Engineer: The target is a transcriptional repressor from Paenibacillus, possibly one domain of it.
Target sequence: MMLTEQVDRIKERLKSKGYKLTPQRETTIRVLLEHEKDHLSAEEVFLLVKERFPEIGMATVYRVLDLLNELQIVQKVNFGDGAARFDLRAANSPHLHHHLICTQCGNVEEIMEDWLVSLEKRVEREFGFTVTDHRLDFQGVCSSCQMKEREKNKGGKNCQAVS
Starting binder, the first baseline: SRRRRRRSRRLYRLQRQFERRTNRILRELLSRNLSKEERLDLFFYYMRELFEEMKRKADDLDEEEKEAFYEFMDEEFEEAMEEVIRN

Structure prediction before any mutation:
């Protein structure tokens, strides 16, 4: 699907909920679409939007992202001690997945399978609790960082995206 | 009117609070021996916390006042960021 078609679909979702696609909202959405797998923070979104829309302000970007999250066009995901990340929600697919977060290089991989189904059933059975949602992510060292450490006698590691 | 003046005082107080806190962050970061990259990273970190605080405090403003406050915050942030980058 072309980027323009995806933007048009999101524009229709905004209109159906009573909102217009302002230039600030459109540019923010385009940045998120182009960086769909990068799990951008609000600050990263701001810097990328500012390249195309120099008048954009940081508080405006927060407000746009909050609106898109409220409308379920993006999801707000926390991976640690404070930097929320923003991912576009697929229109027809609940994301039942986990994340692998490398503490050395900051890379984030997605596990596109819900590994907690049986655990949730156990929780519901043992506690009589209805589970409506869950979140499980893993922090560690990715294979690339492990291989670089093994091949270099004293190589440096740098994992920036964790916090 | 009295209602209008009361709303203006609340907005004004929040604007002064944001301005003073932003300037304090800026002065503190500029006084330290930091690289430009370190200074910008810390600037975003502290400003994130301040934005979250101001969002909560602005919750009781009407939509017109909220829009004015967000525009004010954008102007102050831009000025502070330019000083972080320049120095």
């Amino acid at each position: 699907m072309m980027l323009t078609e995806q933007v048009d679909r999101i524009k229709e979702r905004l209109k159906s909920k009573g909102y217009k696609l302002t230039p600030q909202r459109e540019t923010t959405i385009r940045v998120l679409l182009e960086h769909e797998k990068d799990h951008l923070s609000a600050e990263e979104v701001f810097l990328l939007v500012k390249e195309r829309f120099p008048e954009i302000g940081m508080a405006t970007v927060y407000r746009v992202l909050d609106l898109l999250n409220e409308l379920q066009i993006v999801q707000k995901v926390n991976f640690g001690d404070g930097a929320a990340r923003f991912d576009l929600r697929a229109a027809n697919s609940p994301h039942l997945h986990h994340h692998l977060i490398c503490t050395q290089c900051g890379n984030v991989e997605e596990i596109m399978e819900d590994w907690l189904v049986s655990l949730e059933k156990r929780v519901e059975r043992e506690f009589g609790f209805t589970v409506t949602d869950h979140r499980l992510d893993f922090q560690g060292v990715c294979s690339s960082c492990q291989m670089k450490e093994r091949e270099k006698n004293k190589g440096g590691k740098n994992c920036q995206a964790v916090s | 009117s009295r209602r209008r003046r009361r709303r203006s005082r609340r907005l004004y107080r929040l604007q002064r609070q944001f301005e003073r806190r932003t300037n304090r962050i800026l002065r503190e970061l500029l006084s330290r021996n930091l690289s430009k990259e370190e200074r910008l990273d810390l600037f975003f970190y502290y400003m994130r916390e301040l934005f979250e605080e101001m969002k909560r405090k602005a919750d009781d403003l009407d939509e017109e006042e909220k829009e004015a406050f967000y525009e004010f915050m954008d102007e102050e942030f831009e000025e502070a960021m330019e000083e972080v980058i320049r120095n």
All of this is computed: a structure prediction model's interface score, not a laboratory assay, decides whether a change counts as better or worse. The first mutant carries Lys55→Ala, in the binder's helix 2. What happens?

Analyst: Predicted affinity falls sharply, so Lys55 stays. In the baseline, this lysine forms a salt bridge with the target's Asp66. Alanine has no charge and a very short side chain, and it makes no steady contact with the target. This is the only change, so the loss traces to position 55, probably because Asp66 is left without its positive partner.

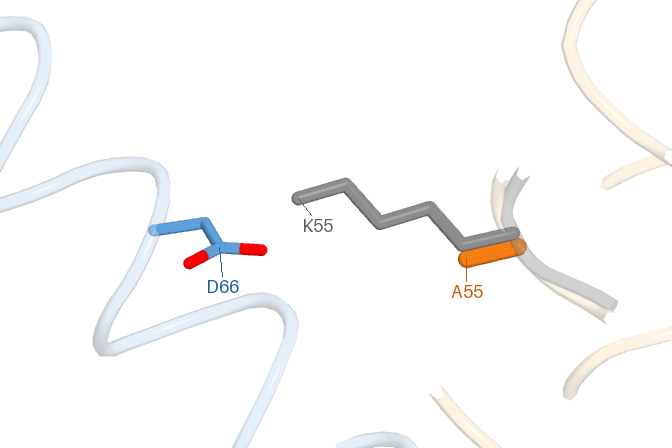
Close-up of Lys55→Ala, with the old side chain in gray, the new one in orange and the target's Asp66 in blue. Here and below, any dashes link polar atoms that lie close in one sampled model; the description keeps to bonds found in a majority of the models.

Engineer: Now a triple mutant in helix 3: Glu67→Gln/Tyr70→Phe/Phe77→Ile. How does it compare with the baseline?

Analyst: Predicted affinity decreases by a large margin, and the baseline is unchanged. There, Tyr70 rests against the target's Ala59 and Arg63, Phe77 covers Phe46 and Met58, and Glu67 just reaches Arg63. The model doesn't settle on a placement for the mutant, so its new contacts can't be read. One plausible factor is that isoleucine lacks the flat aromatic ring of Phe77, but the three changes can't be separated.

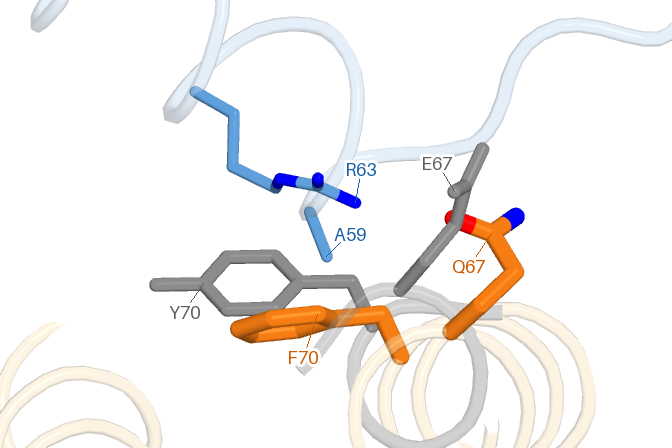
Close-up of Tyr70→Phe and Glu67→Gln, with the target's Ala59 and Arg63.

Engineer: What about Phe44→Tyr/Glu78→His, one change in helix 2 and one in helix 3?

Analyst: Again, predicted affinity falls a long way, and neither change is kept. Phe44 sits against the target's Glu43, Phe46 and Leu47, while Glu78 forms a salt bridge with Lys50. The mutant's pose is too uncertain to show what replaces these contacts. Histidine can't offer Lys50 the negative charge that glutamate does, which may contribute, though the tyrosine could matter as well.

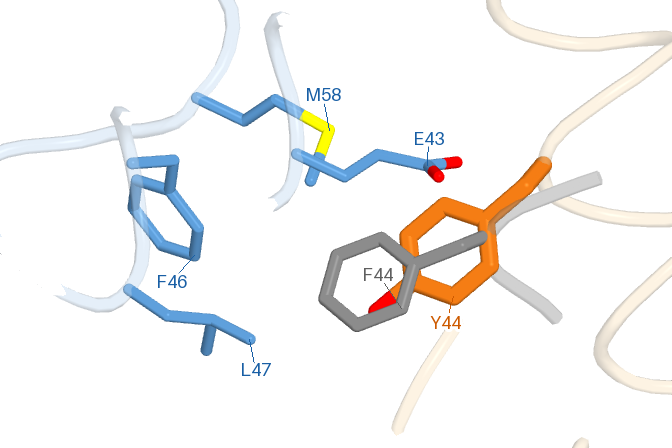
Close-up of Phe44→Tyr, with the target's Glu43, Phe46, Leu47 and Met58.

Engineer: Take Glu52→Met alone, in helix 2.

Analyst: Predicted affinity decreases, though less drastically than in the mutants so far, and Glu52 remains. It only grazes the target's Lys76 in the baseline, and methionine finds no lasting contact at all. Since nothing else changes, position 52 accounts for the drop. The likely reason is charge: glutamate is an attractive neighbor for a lysine, and methionine is neutral.

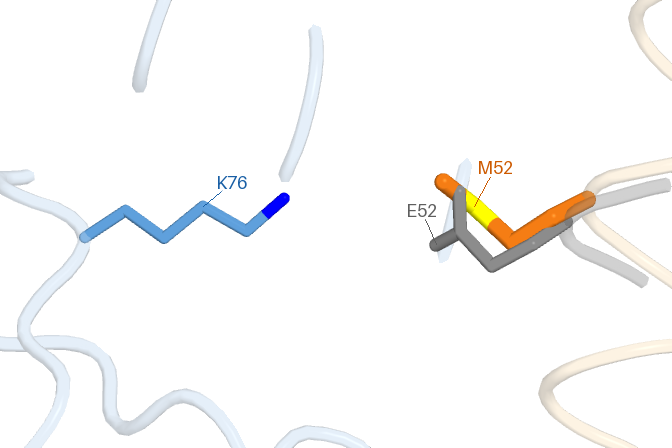
Close-up of Glu52→Met, with the target's Lys76.

Engineer: Next is Arg48→Ile/Glu78→Asp, spanning helices 2 and 3.

Analyst: The result is a steep fall in predicted affinity, and the baseline stands. Arg48 pairs with the target's Glu43 and lies against Ala83; Glu78 pairs with Lys50. No reliable pose emerges for the mutant. Isoleucine gives up the positive charge facing Glu43, whereas aspartate keeps its negative charge on a shorter side chain. The first looks like the greater disruption, but this pair can't prove it.

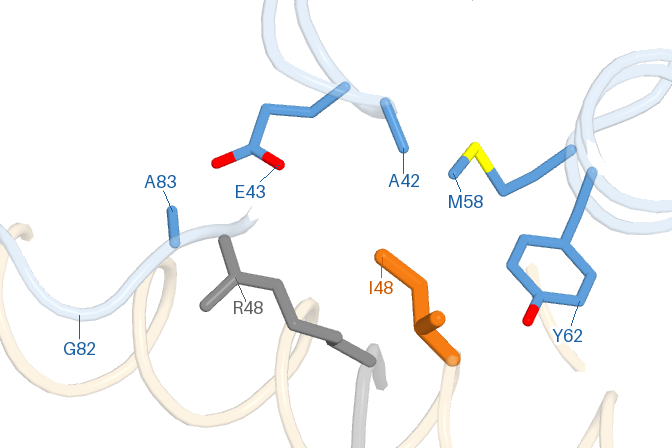
Close-up of Arg48→Ile, with the target's Ala42, Glu43, Met58, Tyr62, Gly82 and Ala83.

Engineer: And Phe44→Gly/Arg48→Val/Asp74→Ser?

Analyst: Predicted affinity falls heavily, and all three changes are dropped. Besides the contacts of Phe44 and Arg48 already described, this mutant alters Asp74 in helix 3. That residue touches the target's Gly57 and Ala59, and its side chain hydrogen-bonds to Thr60 and to the backbone of Met58, Ala59 and Thr60. The mutant's placement is unclear. Glycine removes the whole phenylalanine side chain and valine removes the arginine's charge, so several losses may add up.

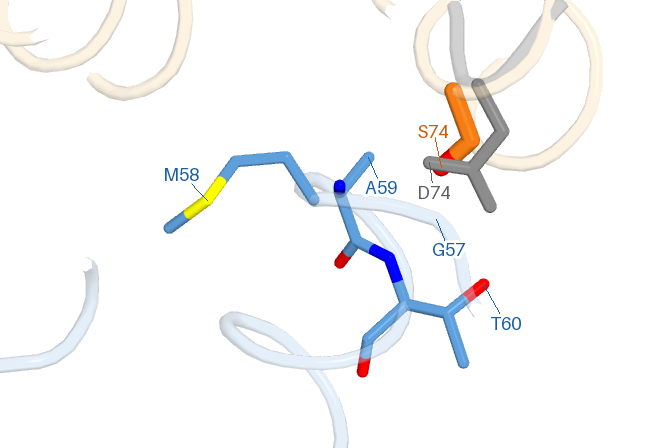
Close-up of Asp74→Ser, laid onto the earlier design's pose, with the target's Gly57, Met58, Ala59 and Thr60.

Engineer: Position 55 returns with a different residue: Lys55→Tyr/Glu67→Gln.

Analyst: Predicted affinity drops sharply, so lysine and glutamate both stay. Tyrosine is large where alanine was small, but neither carries the positive charge that Lys55 presents to the target's Asp66. That shared lack is the simplest explanation, although Gln67 also gives up a negative charge near Arg63. The model offers no trustworthy pose to settle the matter.

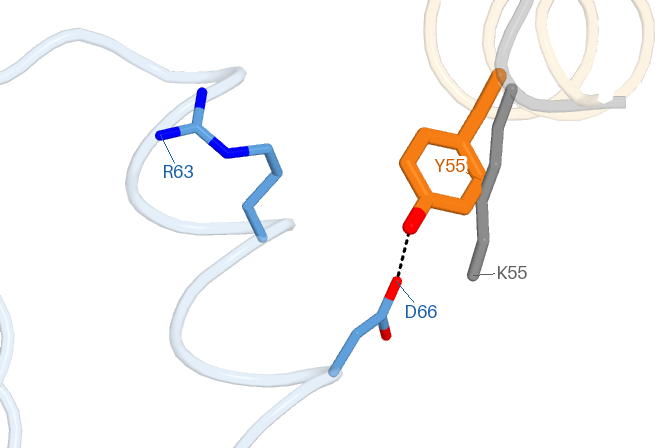
Close-up of Lys55→Tyr, with the target's Arg63 and Asp66.

Engineer: How does Glu63→Trp/Asp74→Gln fare, with both changes in helix 3?

Analyst: Poorly: predicted affinity decreases greatly, and the baseline is kept. Glu63 makes only slight contact with the target's Arg63, while Asp74 holds the hydrogen-bond network around Met58, Ala59 and Thr60. Glutamine is still polar but longer than aspartate, so it may not fit the same compact site. Tryptophan is also a drastic swap for an acid, and with no dependable pose the blame can't be divided.

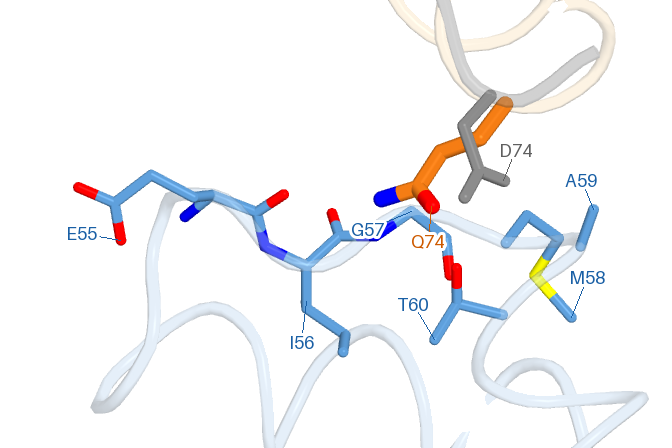
Close-up of Asp74→Gln, laid onto the earlier design's pose, with the target's Glu55, Ile56, Gly57, Met58, Ala59 and Thr60.

Engineer: Consider Arg48→Gln/Phe51→Tyr/Met73→Arg.

Analyst: This mutant also shows a large fall in predicted affinity, and none of it is carried forward. In the baseline, Phe51 in helix 2 nestles against the target's Met58, Ala59 and Tyr62, and Met73 in helix 3 touches Ala59. The mutant's own contacts are unresolved. Placing a charged arginine where methionine meets a small nonpolar alanine seems unfavorable, and Gln48 lacks the charge that pairs with Glu43, but their shares are unknown.

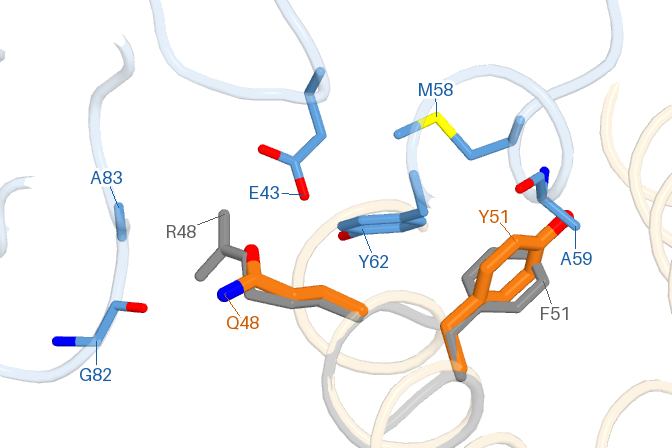
Close-up of Arg48→Gln and Phe51→Tyr, laid onto the earlier design's pose, with the target's Glu43, Met58, Ala59, Tyr62, Gly82 and Ala83.

Engineer: Asp74→Tyr, by itself?

Analyst: Predicted affinity falls sharply, and Asp74 stays. With a single change, the effect belongs to this position. The aspartate fits beside the target's Gly57 and Ala59 while bonding to Thr60 and the nearby backbone. Tyrosine is far bulkier, so it probably can't occupy that space without disturbing the interface, though the model gives no firm pose to confirm this.

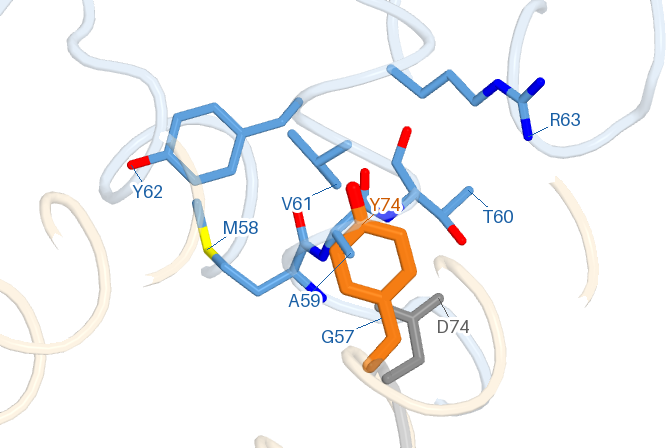
Close-up of Asp74→Tyr, laid onto the earlier design's pose, with the target's Gly57, Met58, Ala59, Thr60, Val61, Tyr62 and Arg63.

Engineer: What does Asp59→Lys do, toward the end of helix 2?

Analyst: Predicted affinity rises, and the baseline now carries Lys59. Neither the old aspartate nor the new lysine makes steady contact with the target, so the contacts don't explain the gain. The change does reverse a charge, but how that helps is left open.

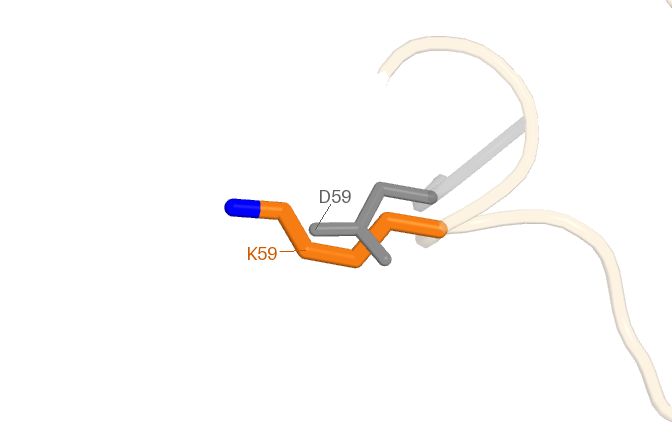
Close-up of Asp59→Lys, with no target residue close enough to be drawn.

Engineer: On that baseline, try Glu67→His/Tyr70→Arg/Glu78→Ala in helix 3.

Analyst: Predicted affinity decreases severely, and the baseline keeps its original residues here. Tyr70 lies against the target's Ala59 and Arg63, so Arg70 would bring a positive charge toward another one. Ala78, meanwhile, can't pair with Lys50. Either could hurt, as could the histidine; the pose is too uncertain to rank them.

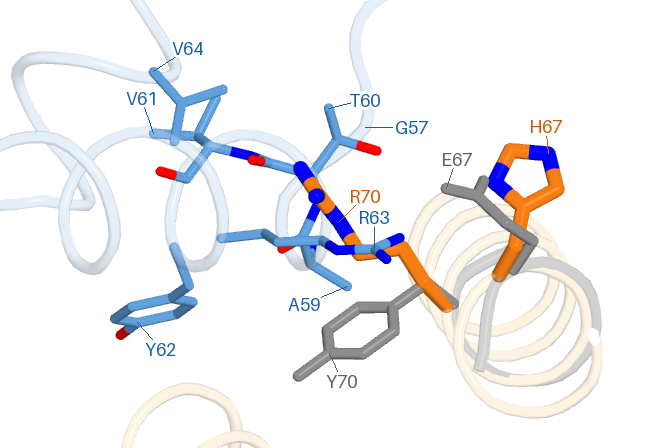
Close-up of Tyr70→Arg and Glu67→His, laid onto the earlier design's pose, with the target's Gly57, Ala59, Thr60, Val61, Tyr62, Arg63 and Val64.

Engineer: Then Arg48→Ile/Asp74→Asn?

Analyst: Predicted affinity falls, and neither change is adopted. This time the pose is readable. Ile48 loses the salt bridge with the target's Glu43, a hydrogen bond to Gly82's backbone and the contact with Ala83, and it turns to Ala42, Met58 and Tyr62 instead. Asn74 keeps most of aspartate's contacts, missing only the bond to Met58's backbone. Losing arginine's charge is the likelier cost, but the pair doesn't isolate it.

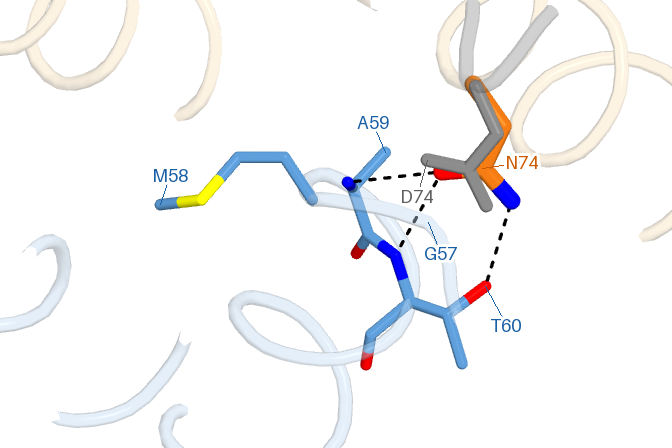
Close-up of Asp74→Asn, with the target's Gly57, Met58, Ala59 and Thr60.

Engineer: Here is Lys66→Glu/Glu67→Asp/Asp74→Asn, all in helix 3.

Analyst: Predicted affinity increases, and all three changes join Lys59 in the baseline. Before, Lys66 and Glu67 have only marginal contact with the target's Arg63; now Glu66 and Asp67 both form salt bridges with it. Asn74 preserves every contact aspartate had, including the bond to Met58's backbone. Replacing a like charge with an opposite one beside Arg63 probably helps, but the gain belongs to the trio.

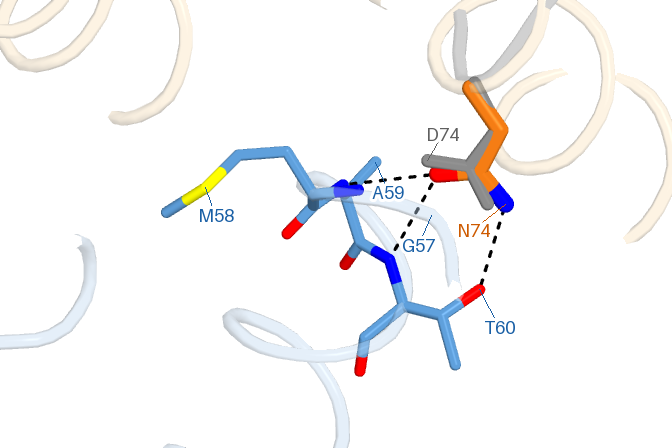
Close-up of Asp74→Asn, with the target's Gly57, Met58, Ala59 and Thr60.

Engineer: From there, what about Arg48→Thr/Phe51→Leu/Glu52→Ala in helix 2?

Analyst: Predicted affinity declines, so the baseline holds. Thr48 trades the target's Glu43 and Ala83 for Tyr62. Leu51 keeps Ala59 and Tyr62 but loses Met58. Glu52, which now forms a salt bridge with Lys76, becomes an alanine that has only slight contact with Tyr62. Two charge pairings vanish together, which plausibly explains much of the drop, without showing which matters more.

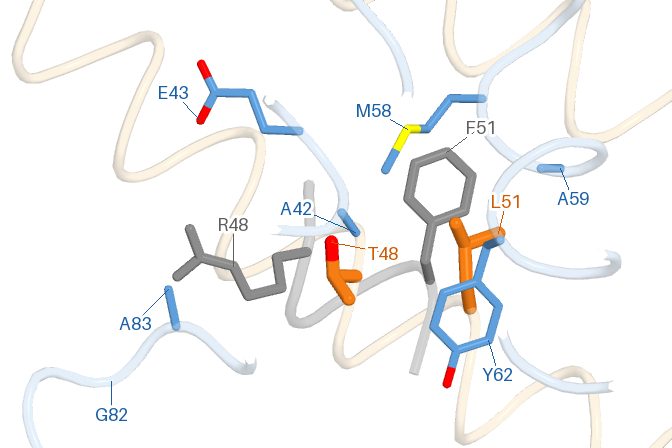
Close-up of Arg48→Thr and Phe51→Leu, with the target's Ala42, Glu43, Met58, Ala59, Tyr62, Gly82 and Ala83.

Engineer: And Arg48→Ala/Glu52→Asp/Glu71→Tyr?

Analyst: Predicted affinity falls sharply, and nothing is carried over. Asp52 retains the salt bridge with the target's Lys76, and position 71 has no steady contact before or after. Ala48, however, exchanges Glu43 and Ala83 for Tyr62. The lost positive charge is the clearest suspect, though the other two changes aren't cleared.

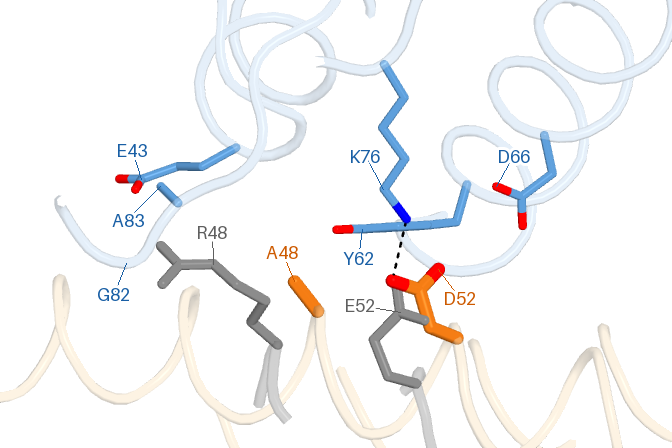
Close-up of Arg48→Ala and Glu52→Asp, with the target's Glu43, Tyr62, Asp66, Lys76, Gly82 and Ala83.

Engineer: Now Leu11→Ala/Asp60→Lys, in helix 1 and helix 2.

Analyst: Predicted affinity rises, and both changes enter the baseline. Neither position steadily touches the target, with the old residues or the new, so the contacts offer no reason. The two also arrive together, so the gain can't be assigned to one.

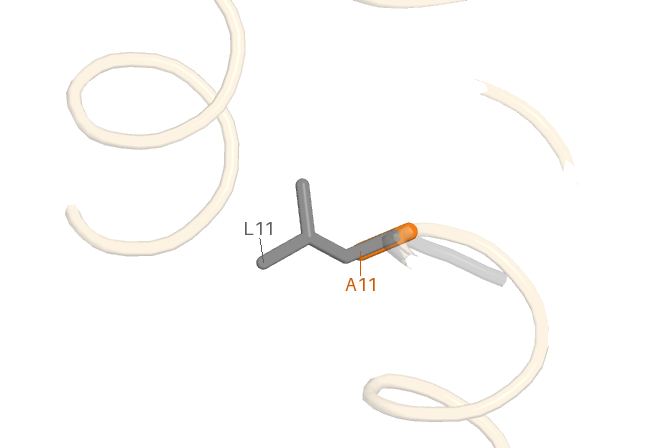
Close-up of Leu11→Ala, with no target residue close enough to be drawn.

Engineer: Which design is best overall?

Analyst: This last mutant is. It combines Leu11→Ala, Asp59→Lys, Asp60→Lys, Lys66→Glu, Glu67→Asp and Asp74→Asn, and its predicted affinity is far above the starting design's.
Final sequence: SRRRRRRSRRAYRLQRQFERRTNRILRELLSRNLSKEERLDLFFYYMRELFEEMKRKAKKLDEEEEDAFYEFMNEEFEEAMEEVIRN

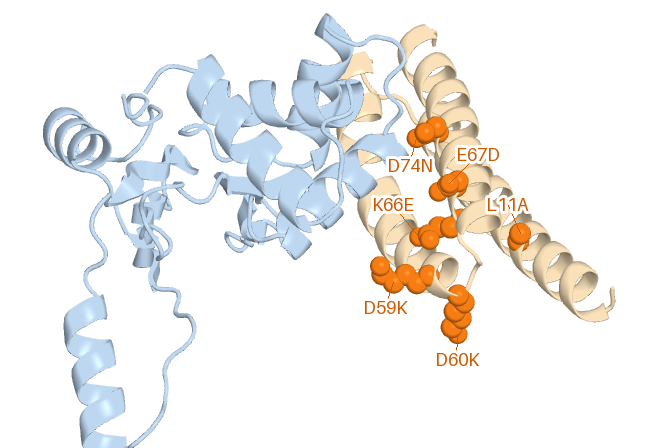
The whole final complex, with the target in pale blue, the binder in pale orange and the side chains that differ from the start as orange spheres.

Engineer: So what does this target want from a binder?

Analyst: The predictions favor charges matched to the target's own. Position 55 needs a positive side chain for Asp66: alanine alone is costly there, and tyrosine fares badly in a pair. Arginine at 48 suits Glu43; all five replacements tried, each uncharged, sit in losing mutants, though always with other changes. Acids suit position 52 near Lys76, 78 near Lys50, and 66 and 67 near Arg63. Of these, only the loss at 52 is isolated, with methionine.

Position 74 favors a compact polar residue that can hydrogen-bond around Met58, Ala59 and Thr60. Aspartate and asparagine both serve, while tyrosine alone is clearly poor. Serine and glutamine appear only in losing combinations, so their own effects are unknown.

Between the charges, Phe44, Phe51, Tyr70, Met73, Phe77 and Met81 supply the nonpolar and aromatic surface. Keeping them is the cautious choice: changes to the first five appear only in losing mutants, never alone, and Met81 is untested.

Away from the contacts, lysine at 59 helps by itself, and lysine at 60 helps alongside Ala11, for reasons the interface doesn't reveal. What to avoid, then, is removing the charge at 55 or 52, putting bulk at 74 and, with less certainty, neutralizing 48.